# Mutational analysis of a nanobody designed against glutaredoxin 3

The target was glutaredoxin 3 from *Eubacterium*.

Target sequence: MQNRKITLYTWPHCPFCISAKRLLKARGLQYEDYNILGKSAEKEDLIAKTGQTTVPYIFFDDELIGGYSELAALDDSGKLAEIFGK

Starting nanobody (the binder, numbered sequentially along the chain): QVQLQESGGGLVQPGGSLRLSCAASGRISSRYSSSWFRQAPGKEREFVAVASTYLDVIFYADSVQGRFTVSRDDAKNTVYLQMNSLKPEDTAVYYCAIDEGRDGRYEYDYWGQGTQVTVSA

Modelled complex:
């Protein structure tokens, strides 16, 4: 049903990560969540690929959306609903 | 510029309670997240609890859910961890940490030096 894959790289105690997951759940959007806390190699790879040093890393398919602030902005503008046909 | 100091640790029997305090010296913004972590000998540091002043988030590790409670006293610039029904597995050095960022960070901005909690008969 969902035509774009949402992937999060998070750590479980980050309030922005928790808020991002709550937003996605409230919009009925499915996502994969990868816990990278304490995983230095994964963290370094993400930094090298994206230039972002903060969690969460939020991807729609292969496109980096950013963190919670960027996701919330898409939601506030109605663009998140447009992207996912909601 | 901010220094964090934990206190309230000690030796306690299983089933007992302790309240840890984390006093901040210096200025902290009104928008922060505070967390508790712990590290037992020979193990990696693990998450215990987090609370945010500007997000509607309070979250506990599964191993402490229902036994530990976080709180704060902004007038005293102090955060607390109430630990009830303590078990030998809770034995560790407990650290507090504060993050003032709007987005999540890889590391917290400030860390305390730790306070030892020992749960033993």
């Amino acid at each position: 049903m969902q035509n774009r894959k949402i992937t999060l790289y998070t750590w479980p105690h980050c309030p922005f990560c928790i808020s991002a997951k709550r937003l996605l759940k409230a919009r009925g959007l499915q996502y994969e969540d990868y816990n990278i806390l304490g995983k230095s190699a994964e963290k370094e790879d993400l930094i090298a690929k994206t230039g972002q040093t903060t969690v969460p890393y939020i991807f729609f398919d292969d496109e980096l959306i950013g963190g919670y602030s960027e996701l919330a902005a898409l939601d506030d503008s109605g663009k998140l609903a447009e992207i996912f046909g909601k | 510029q901010v220094q964090l100091q934990e206190s309230g640790g000690g030796l306690v029997q299983p089933g007992g309670s302790l309240r840890l305090s984390c006093a901040a010296s210096g200025r902290i913004s009104s928008r922060y997240s505070s967390s508790w972590f712990r590290q037992a000998p020979g193990k990696e540091r693990e998450f215990v609890a987090v609370a945010s002043t500007y997000l509607d988030v309070i979250f506990y590790a599964d191993s402490v859910q229902g036994r530990f409670t976080v709180s704060r006293d902004d007038a005293k610039n102090t955060v607390y961890l109430q630990m009830n029904s303590l078990k030998p597995e809770d034995t560790a050095v407990y650290y507090c940490a504060i993050d003032e960022g709007r987005d999540g960070r890889y590391e917290y901005d400030y860390w305390g030096q730790g306070t030892q909690v020992t749960v033993s008969a």

Binding was never measured; all structures and effects described here were computed predictions.

## 1. Gly104→Asn + Arg105→Phe

Relative to the starting design, the initial baseline, Gly104→Asn + Arg105→Phe was predicted to leave complex formation essentially unaffected. Both original CDR3 residues had only grazed the target. Asn104 packed against target Thr54 and Gly67 and hydrogen-bonded to the backbone of target Tyr68. Phe105 packed against target Trp11, Cys14 and Val55, forming a backbone-to-backbone hydrogen bond with the last. These added contacts brought no evident benefit, and the pair was not retained.

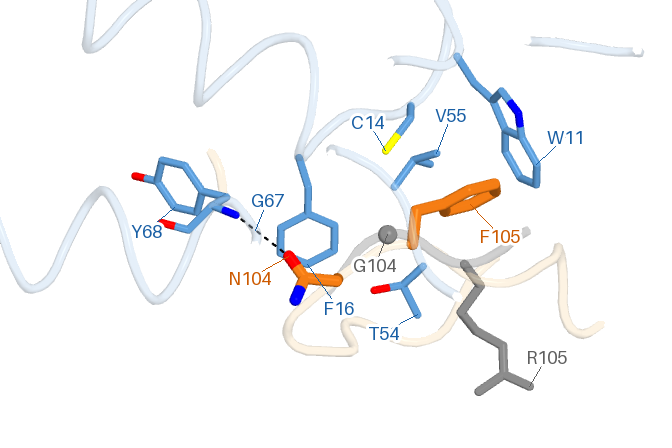
Gly104→Asn + Arg105→Phe near target Trp11, Thr54, Val55 and Tyr68, with old side chains in gray, new ones in orange and target residues in blue. Here and below, any dashes link polar atoms that lie close in one sampled model; a bond that most other predictions lack is treated as absent in the text.

## 2. Asp103→Asn

In the Asp103→Asn mutant, the binder's modelled hold on the target was about the same. Asp103, in CDR3, had brushed target Phe16, Thr54, Val55 and Ser69. Asn103 brushed only Ser69, while binder Tyr106 gained packing against target His13. The charge at this peripheral position appeared to matter little, and the baseline stood.

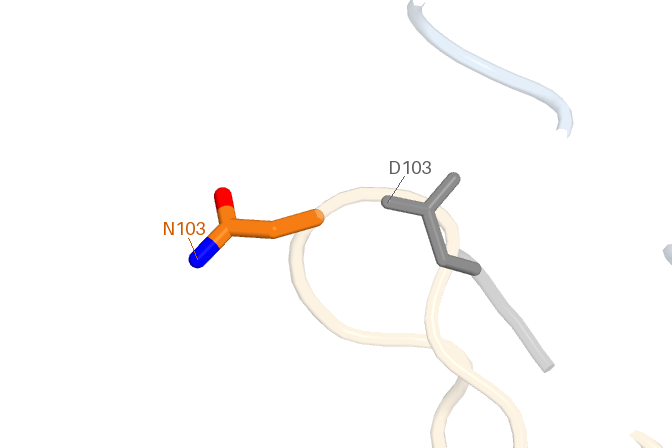
Asp103→Asn, with the old binder laid onto the new pose and no target residue near enough to draw.

## 3. Tyr54→Phe + Gly104→Asp

The predicted effect of Tyr54→Phe + Gly104→Asp on binding was negligible. In CDR2, Phe54 packed against target Phe16 as tyrosine had, suggesting that this contact did not need the hydroxyl. Unlike glycine, Asp104 hydrogen-bonded to target Ser69 and to the backbone of target Tyr68 and Ser69. It also lay near the like charge of target Glu70, which may have offset those bonds. The pair was not adopted.

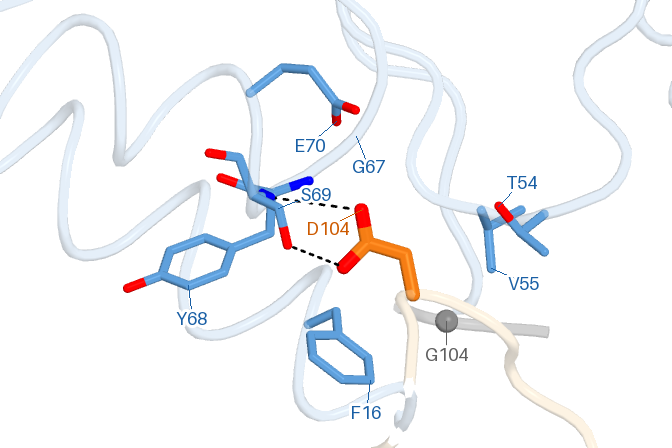
Gly104→Asp beside target Tyr68, Ser69 and Glu70.

## 4. Arg105→Ser + Tyr106→Gln

What Arg105→Ser + Tyr106→Gln did to predicted binding was improve it. Ser105, like arginine, made only glancing contacts. Tyr106 had packed against target Lys43 and Val55, whereas Gln106 merely grazed target Trp11.

The pose shifted. Binder framework residues Phe37 and Phe47 gained packing against target Leu37 and Pro12, respectively, and binder Tyr54 reached target Pro15. Binder Val50 left Pro15, and the backbone of binder Asp56 lost its hydrogen bond to target Arg22. Smaller CDR3 side chains may have let the framework settle against the target, although neither mutation was tested alone. This mutant became the baseline.

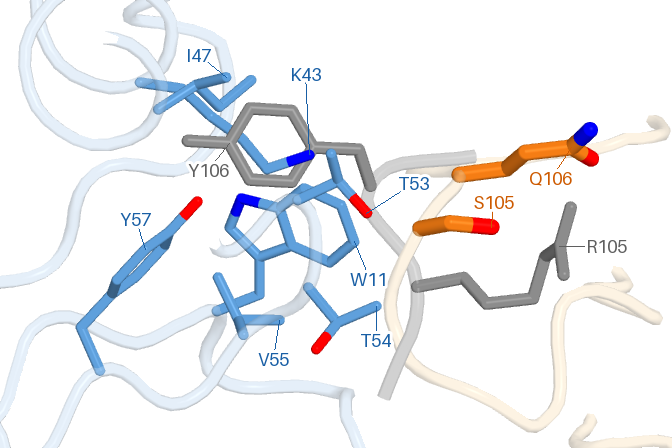
Arg105→Ser + Tyr106→Gln with target Trp11, Lys43, Thr54 and Val55.

## 5. Tyr54→Phe + Gly101→Trp + Ser105→Glu

Predicted affinity following Tyr54→Phe + Gly101→Trp + Ser105→Glu turned out much higher. Gly101, in CDR3, had made no steady contact, but Trp101 packed against target Trp11, Cys14, Pro15 and Phe16, a largely nonpolar patch suited to a broad indole ring. Phe54 kept tyrosine's contacts with target Pro15 and Phe16, and Glu105 packed against target Thr54.

Binder Asp56 recovered its backbone bond to target Arg22, and binder Gln106 packed against target Trp11. Binder Gly104 lost a backbone bond to target Val55, and binder Glu107 lost its contacts with target Trp11 and His13. Trp101 was the likeliest contributor, though this mutant did not isolate it. All three mutations were carried forward.

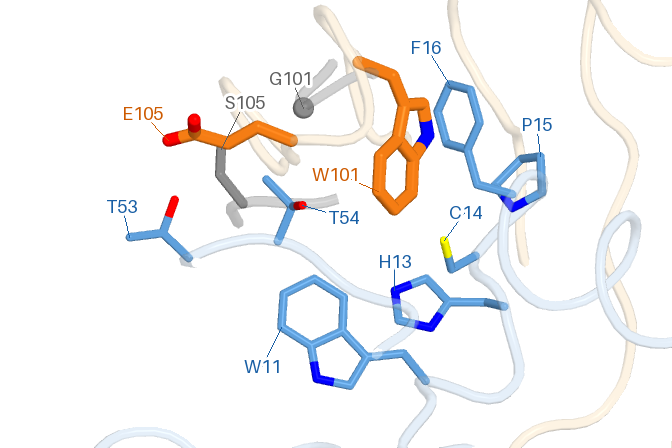
Gly101→Trp + Ser105→Glu with target Trp11, Cys14, Pro15, Phe16 and Thr54.

## 6. Phe54→Leu + Leu55→Val + Ile58→Leu

According to the prediction, Phe54→Leu + Leu55→Val + Ile58→Leu made the binder much worse at holding the target. In CDR2, Leu54 kept target Phe16 but lost Pro15, while Val55 kept both and added target Ser19 and Tyr68. Leu58 lacked the backbone hydrogen bond that Ile58 had made to target Arg22.

Three supporting contacts also disappeared: binder Ser33 with target Pro15, binder Phe37 with target Leu37, and binder Phe47 with target Pro12. Side-chain shape thus seemed to matter beyond hydrophobicity, but no single mutation could be blamed. None was kept.

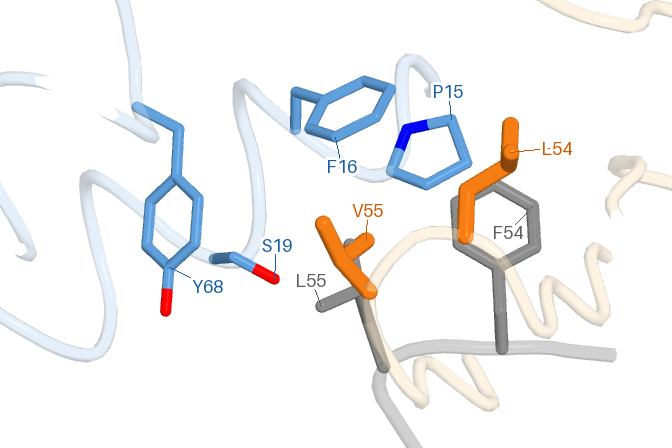
Phe54→Leu and Leu55→Val against target Pro15, Phe16, Ser19 and Tyr68.

## 7. Val57→Ile

Relative to the baseline, Val57→Ile seemed in the model to leave complex formation unaffected. Both residues packed from CDR2 against target Pro15 and Ile18. The site apparently accommodated one more carbon on a β-branched side chain without benefiting from it, and valine was retained.

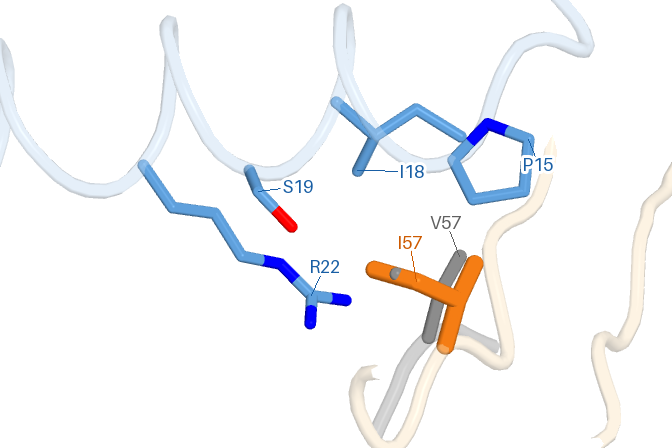
Val57→Ile beside target Pro15 and Ile18.

## 8. Val57→Leu + Trp101→Gly

In the Val57→Leu + Trp101→Gly mutant, the binder's predicted hold was far weaker. Leu57 preserved valine's packing against target Pro15 and Ile18, but Gly101 gave up the indole's contacts and only skimmed target Phe16. Binder Leu55 gained target Tyr68, while the supporting contacts of binder Ser33, Phe37 and Phe47 were lost. Removal of the tryptophan was the more plausible cause, although Leu57 was not tested alone. The baseline was unchanged.

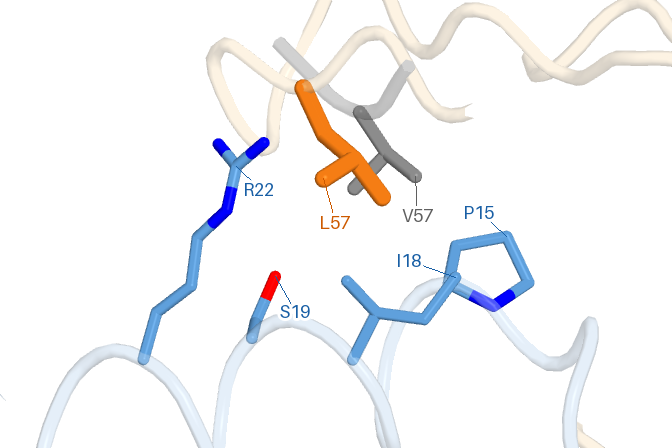
Val57→Leu beside target Pro15 and Ile18.

## 9. Asp56→Leu

The computed effect of Asp56→Leu on binding was strongly unfavorable. The backbone of Asp56, in CDR2, had hydrogen-bonded to target Arg22, whereas Leu56 made only marginal contact with it. Because the bond involved the main chain, the side chain probably acted indirectly, perhaps by shaping the loop or placing negative charge near the arginine. Aspartate was kept.

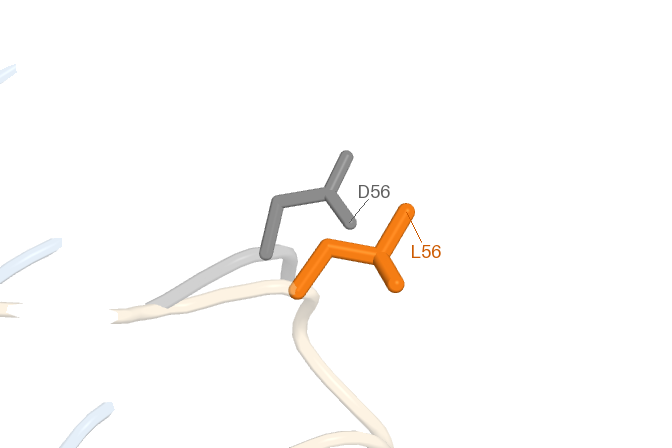
Asp56→Leu, with no target residue near enough to draw.

## 10. Val57→Ile + Trp101→Tyr

Val57→Ile + Trp101→Tyr greatly reduced predicted binding relative to the baseline. Ile57 kept target Pro15 and Ile18 and added Arg22. Tyr101 packed only against target Phe16, losing Trp11, Cys14 and Pro15. Binder Val50 gained target Pro15, but binder Ser33, Phe37 and Phe47 again lost their supporting contacts. Since Val57→Ile alone had been neutral, the loss pointed to position 101, where a single aromatic ring apparently could not replace the indole. The pair was discarded.

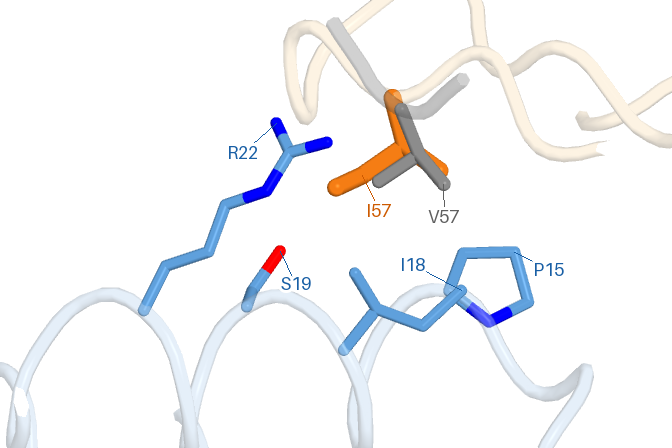
Val57→Ile with target Pro15, Ile18 and Arg22.

## 11. Val57→Ile + Trp101→Gly

Modelled affinity following Val57→Ile + Trp101→Gly turned out much lower. Gly101 made no steady contact, and the pose shifted, with Ile57 packing against target Ile18 and Ser19 rather than Pro15 and Ile18. The same three supporting contacts were lost. With Ile57 tolerated on its own, this suggested that Trp101 both covered target surface and held the binder in register. The baseline was retained.

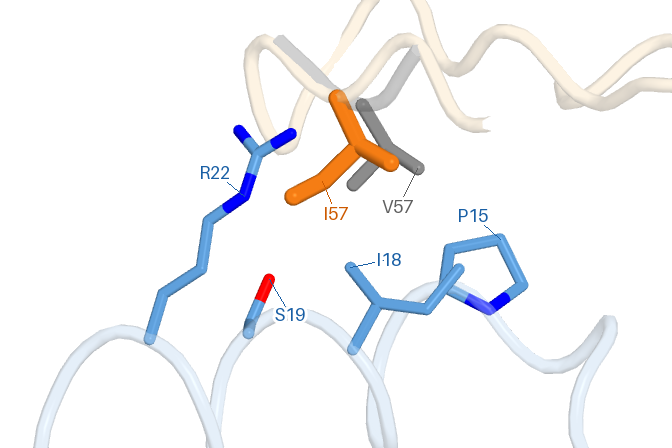
Val57→Ile near target Pro15, Ile18 and Ser19.

## 12. Phe54→Trp + Phe59→His + Asp99→Thr

According to the prediction, Phe54→Trp + Phe59→His + Asp99→Thr left the binder far less able to hold the target. Trp54, although larger than phenylalanine, kept only target Phe16 and lost Pro15. His59, in CDR2, still packed against target Ile18, but with a more polar ring. Thr99, in CDR3, grazed target His13 as aspartate had.

Binder Asp56 lost its bond to target Arg22, and binder Gln106 left target Trp11. A poorer CDR2 fit was plausible, but the three effects could not be separated. None of the mutations was adopted.

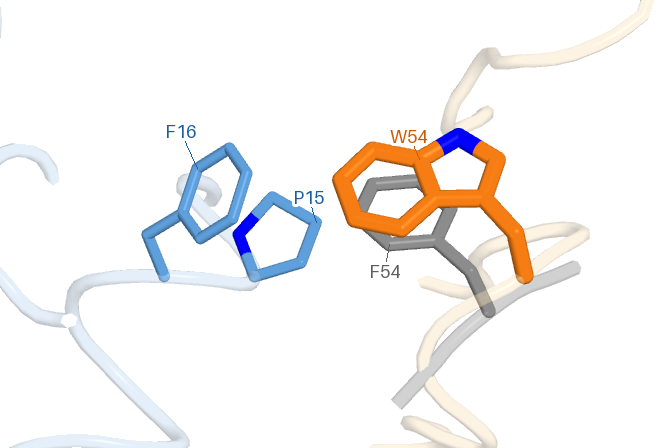
Phe54→Trp beside target Pro15 and Phe16.

## 13. Gly104→Arg

Relative to the baseline, Gly104→Arg was predicted to favor complex formation. Gly104 had lightly touched target Phe16, Thr54 and Val55, and Arg104 only grazed Thr54, so the contacts did not explain the gain. Replacing a flexible glycine may have restrained CDR3 in this background. The mutant became the new baseline.

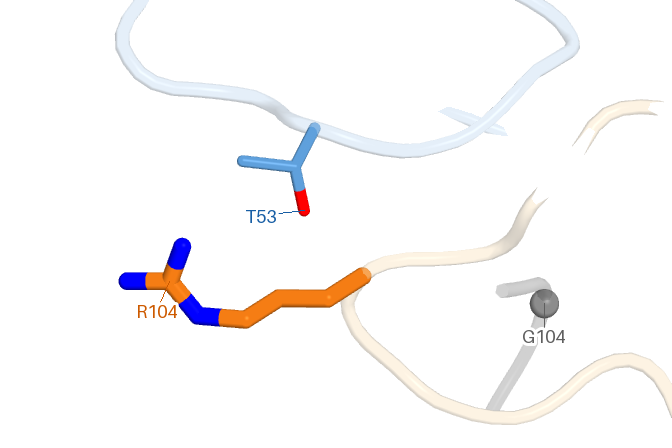
Gly104→Arg near target Thr53, with the old binder laid onto the new pose.

## 14. Arg104→Asp

In the Arg104→Asp mutant, the binder's computed hold was essentially unchanged. Asp104 packed against target Phe16, in place of arginine's slight contact with target Thr54. Tolerance of a charge reversal argued against positive charge as the source of the preceding gain. Arginine remained in the baseline.

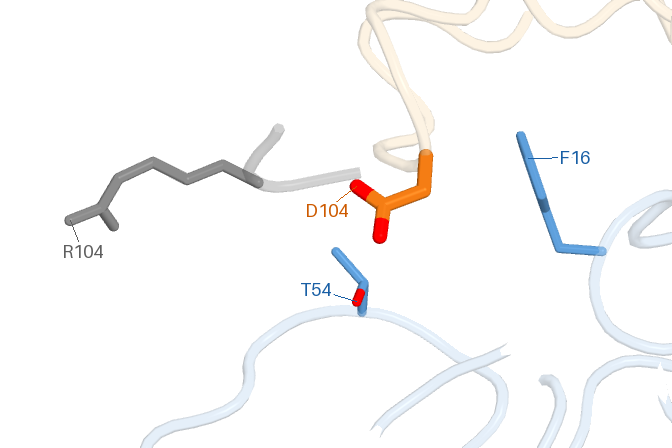
Arg104→Asp with target Phe16 and Thr54, the old binder laid onto the new pose.

## 15. Ser35→Tyr

The predicted effect of Ser35→Tyr on binding was markedly unfavorable. Ser35, in CDR1, had only skirted target His13, and Tyr35 packed against it. However, binder Phe37 lost both target His13 and Leu37, and binder Phe47 lost target Pro12. The bulky ring appeared to win its own contact by displacing the framework, and serine was kept.

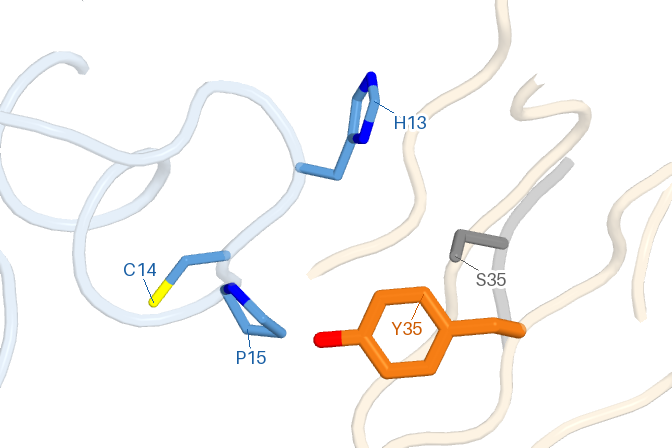
Ser35→Tyr beside target His13, Cys14 and Pro15.

## 16. Val57→Phe

What Val57→Phe did to modelled binding was reduce it sharply. Phe57 kept target Pro15 and Ile18 and reached Arg22, while binder Ser33 lost target Pro15. Given that isoleucine had been tolerated, the aromatic ring was probably too bulky to sit against this target helix without disturbing its neighbors. The mutation was not retained.

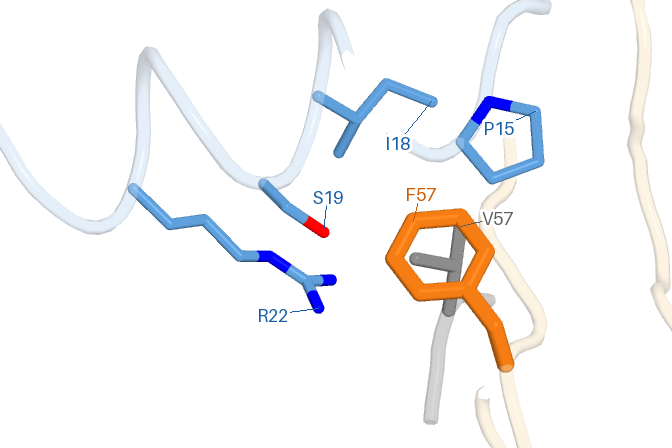
Val57→Phe against target Pro15, Ile18 and Arg22.

## 17. Trp101→Asn

Predicted affinity following Trp101→Asn turned out far lower. In this baseline, Trp101 had packed against target Cys14, Pro15 and Phe16, whereas the small, polar Asn101 only brushed Phe16. The pose shifted, and binder Phe37, Phe47 and Val50 lost target Leu37, Pro12 and His13, respectively. This single mutation isolated the importance of the tryptophan, which was kept.

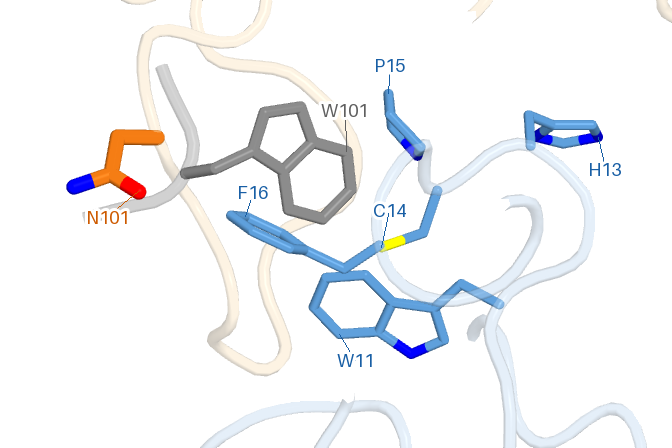
Trp101→Asn with target Cys14, Pro15 and Phe16.

## 18. Val50→Pro + Phe54→Leu + Phe59→Leu

According to the prediction, Val50→Pro + Phe54→Leu + Phe59→Leu made the binder much worse at holding the target. The original CDR2 residues had packed against target His13 (Val50), Pro15 and Phe16 (Phe54), and Ile18 (Phe59). The mutant could not be placed reliably, so its contacts were unknown. Proline may have distorted the strand, or the loss of two aromatic rings may have thinned the interface. The baseline stood.

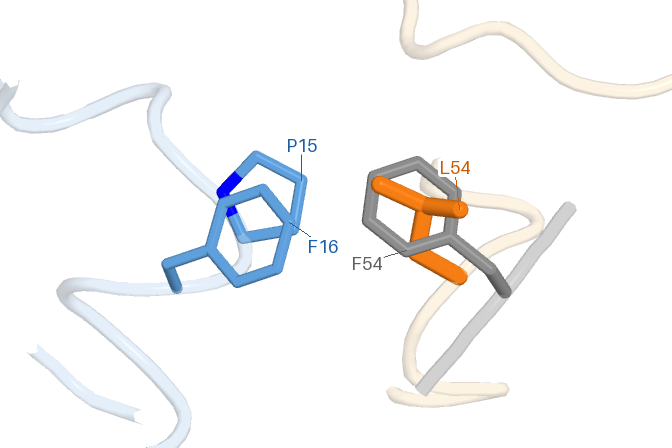
Phe54→Leu near target Pro15 and Phe16, with the mutant laid onto the earlier design's pose.

## 19. Arg31→Asn + Phe59→Ser + Asp99→Gly

Relative to the baseline, Arg31→Asn + Phe59→Ser + Asp99→Gly was predicted to strongly disfavor complex formation. Asn31, in CDR1, and Gly99 lost their predecessors' slight contacts with target Phe16 and His13, respectively. Ser59 still met target Ile18, but offered much less nonpolar surface than phenylalanine.

Binder Ser33 and Leu55 both lost target Pro15. Binder Leu55 gained target Tyr68, and target His13 gained packing from binder Ser35 and a hydrogen bond from binder Asp109. These gains apparently did not compensate, although the responsible mutation was not identified. None was carried forward.

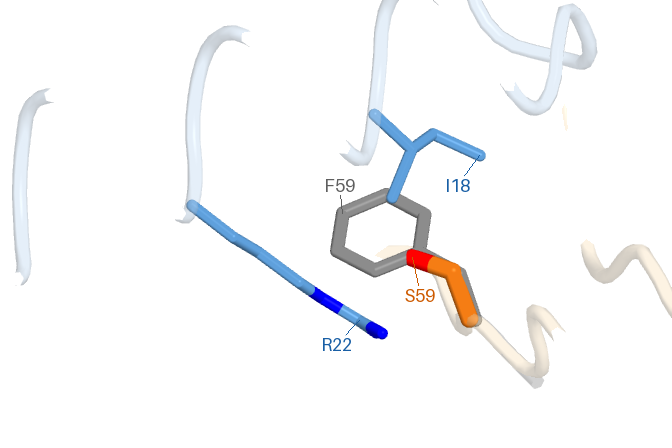
Phe59→Ser near target Ile18 and Arg22.

## Final design and preferences of the target

The best design was mutant 13, which differed from the start by Tyr54→Phe + Gly101→Trp + Gly104→Arg + Arg105→Glu + Tyr106→Gln. It was predicted to bind far better than the starting nanobody, with a confidently modelled interface.

Final sequence: QVQLQESGGGLVQPGGSLRLSCAASGRISSRYSSSWFRQAPGKEREFVAVASTFLDVIFYADSVQGRFTVSRDDAKNTVYLQMNSLKPEDTAVYYCAIDEWRDREQEYDYWGQGTQVTVSA

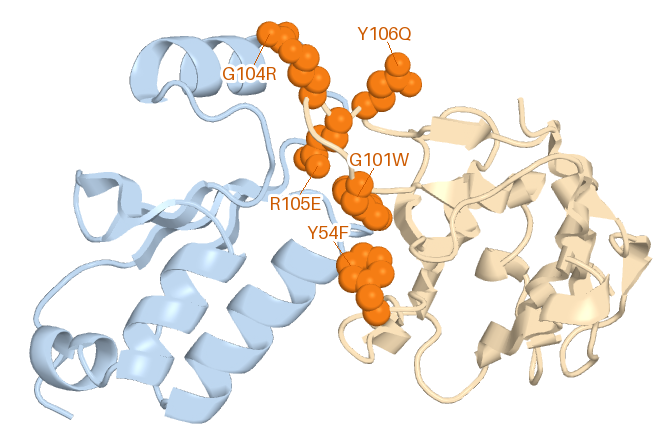
The final complex, with the target in pale blue, the binder in pale orange and side chains that differ from the start as orange spheres.

The predictions favored close, largely nonpolar coverage of target Pro12 through Phe16, together with Ile18. The clearest preference was for tryptophan at binder position 101, against target Cys14, Pro15 and Phe16; every mutant that replaced it with glycine, tyrosine or asparagine fared far worse.

In CDR2, the favored arrangement placed Phe54 and Leu55 over target Pro15 and Phe16, Ser52 against target Pro15, and Phe59 against target Ile18, although positions 54, 55 and 59 were varied only in combinations. Binder position 57 suited a compact aliphatic residue, valine or isoleucine. Binder Asp56 and Ile58 presented their backbones to target Arg22.

Binder Phe37, Phe47 and Val50 enclosed target His13, with the two rings extending to target Leu37 and Pro12, and a small residue at binder position 35 appeared to leave them room. Binder positions 104 to 106 were peripheral and accepted polar side chains, with either charge tolerated at 104.

The predictions argued against bulky aromatics at binder positions 35 and 57, leucine in place of Asp56, and any new contact gained at the expense of the packing around target Pro12, His13 and Pro15.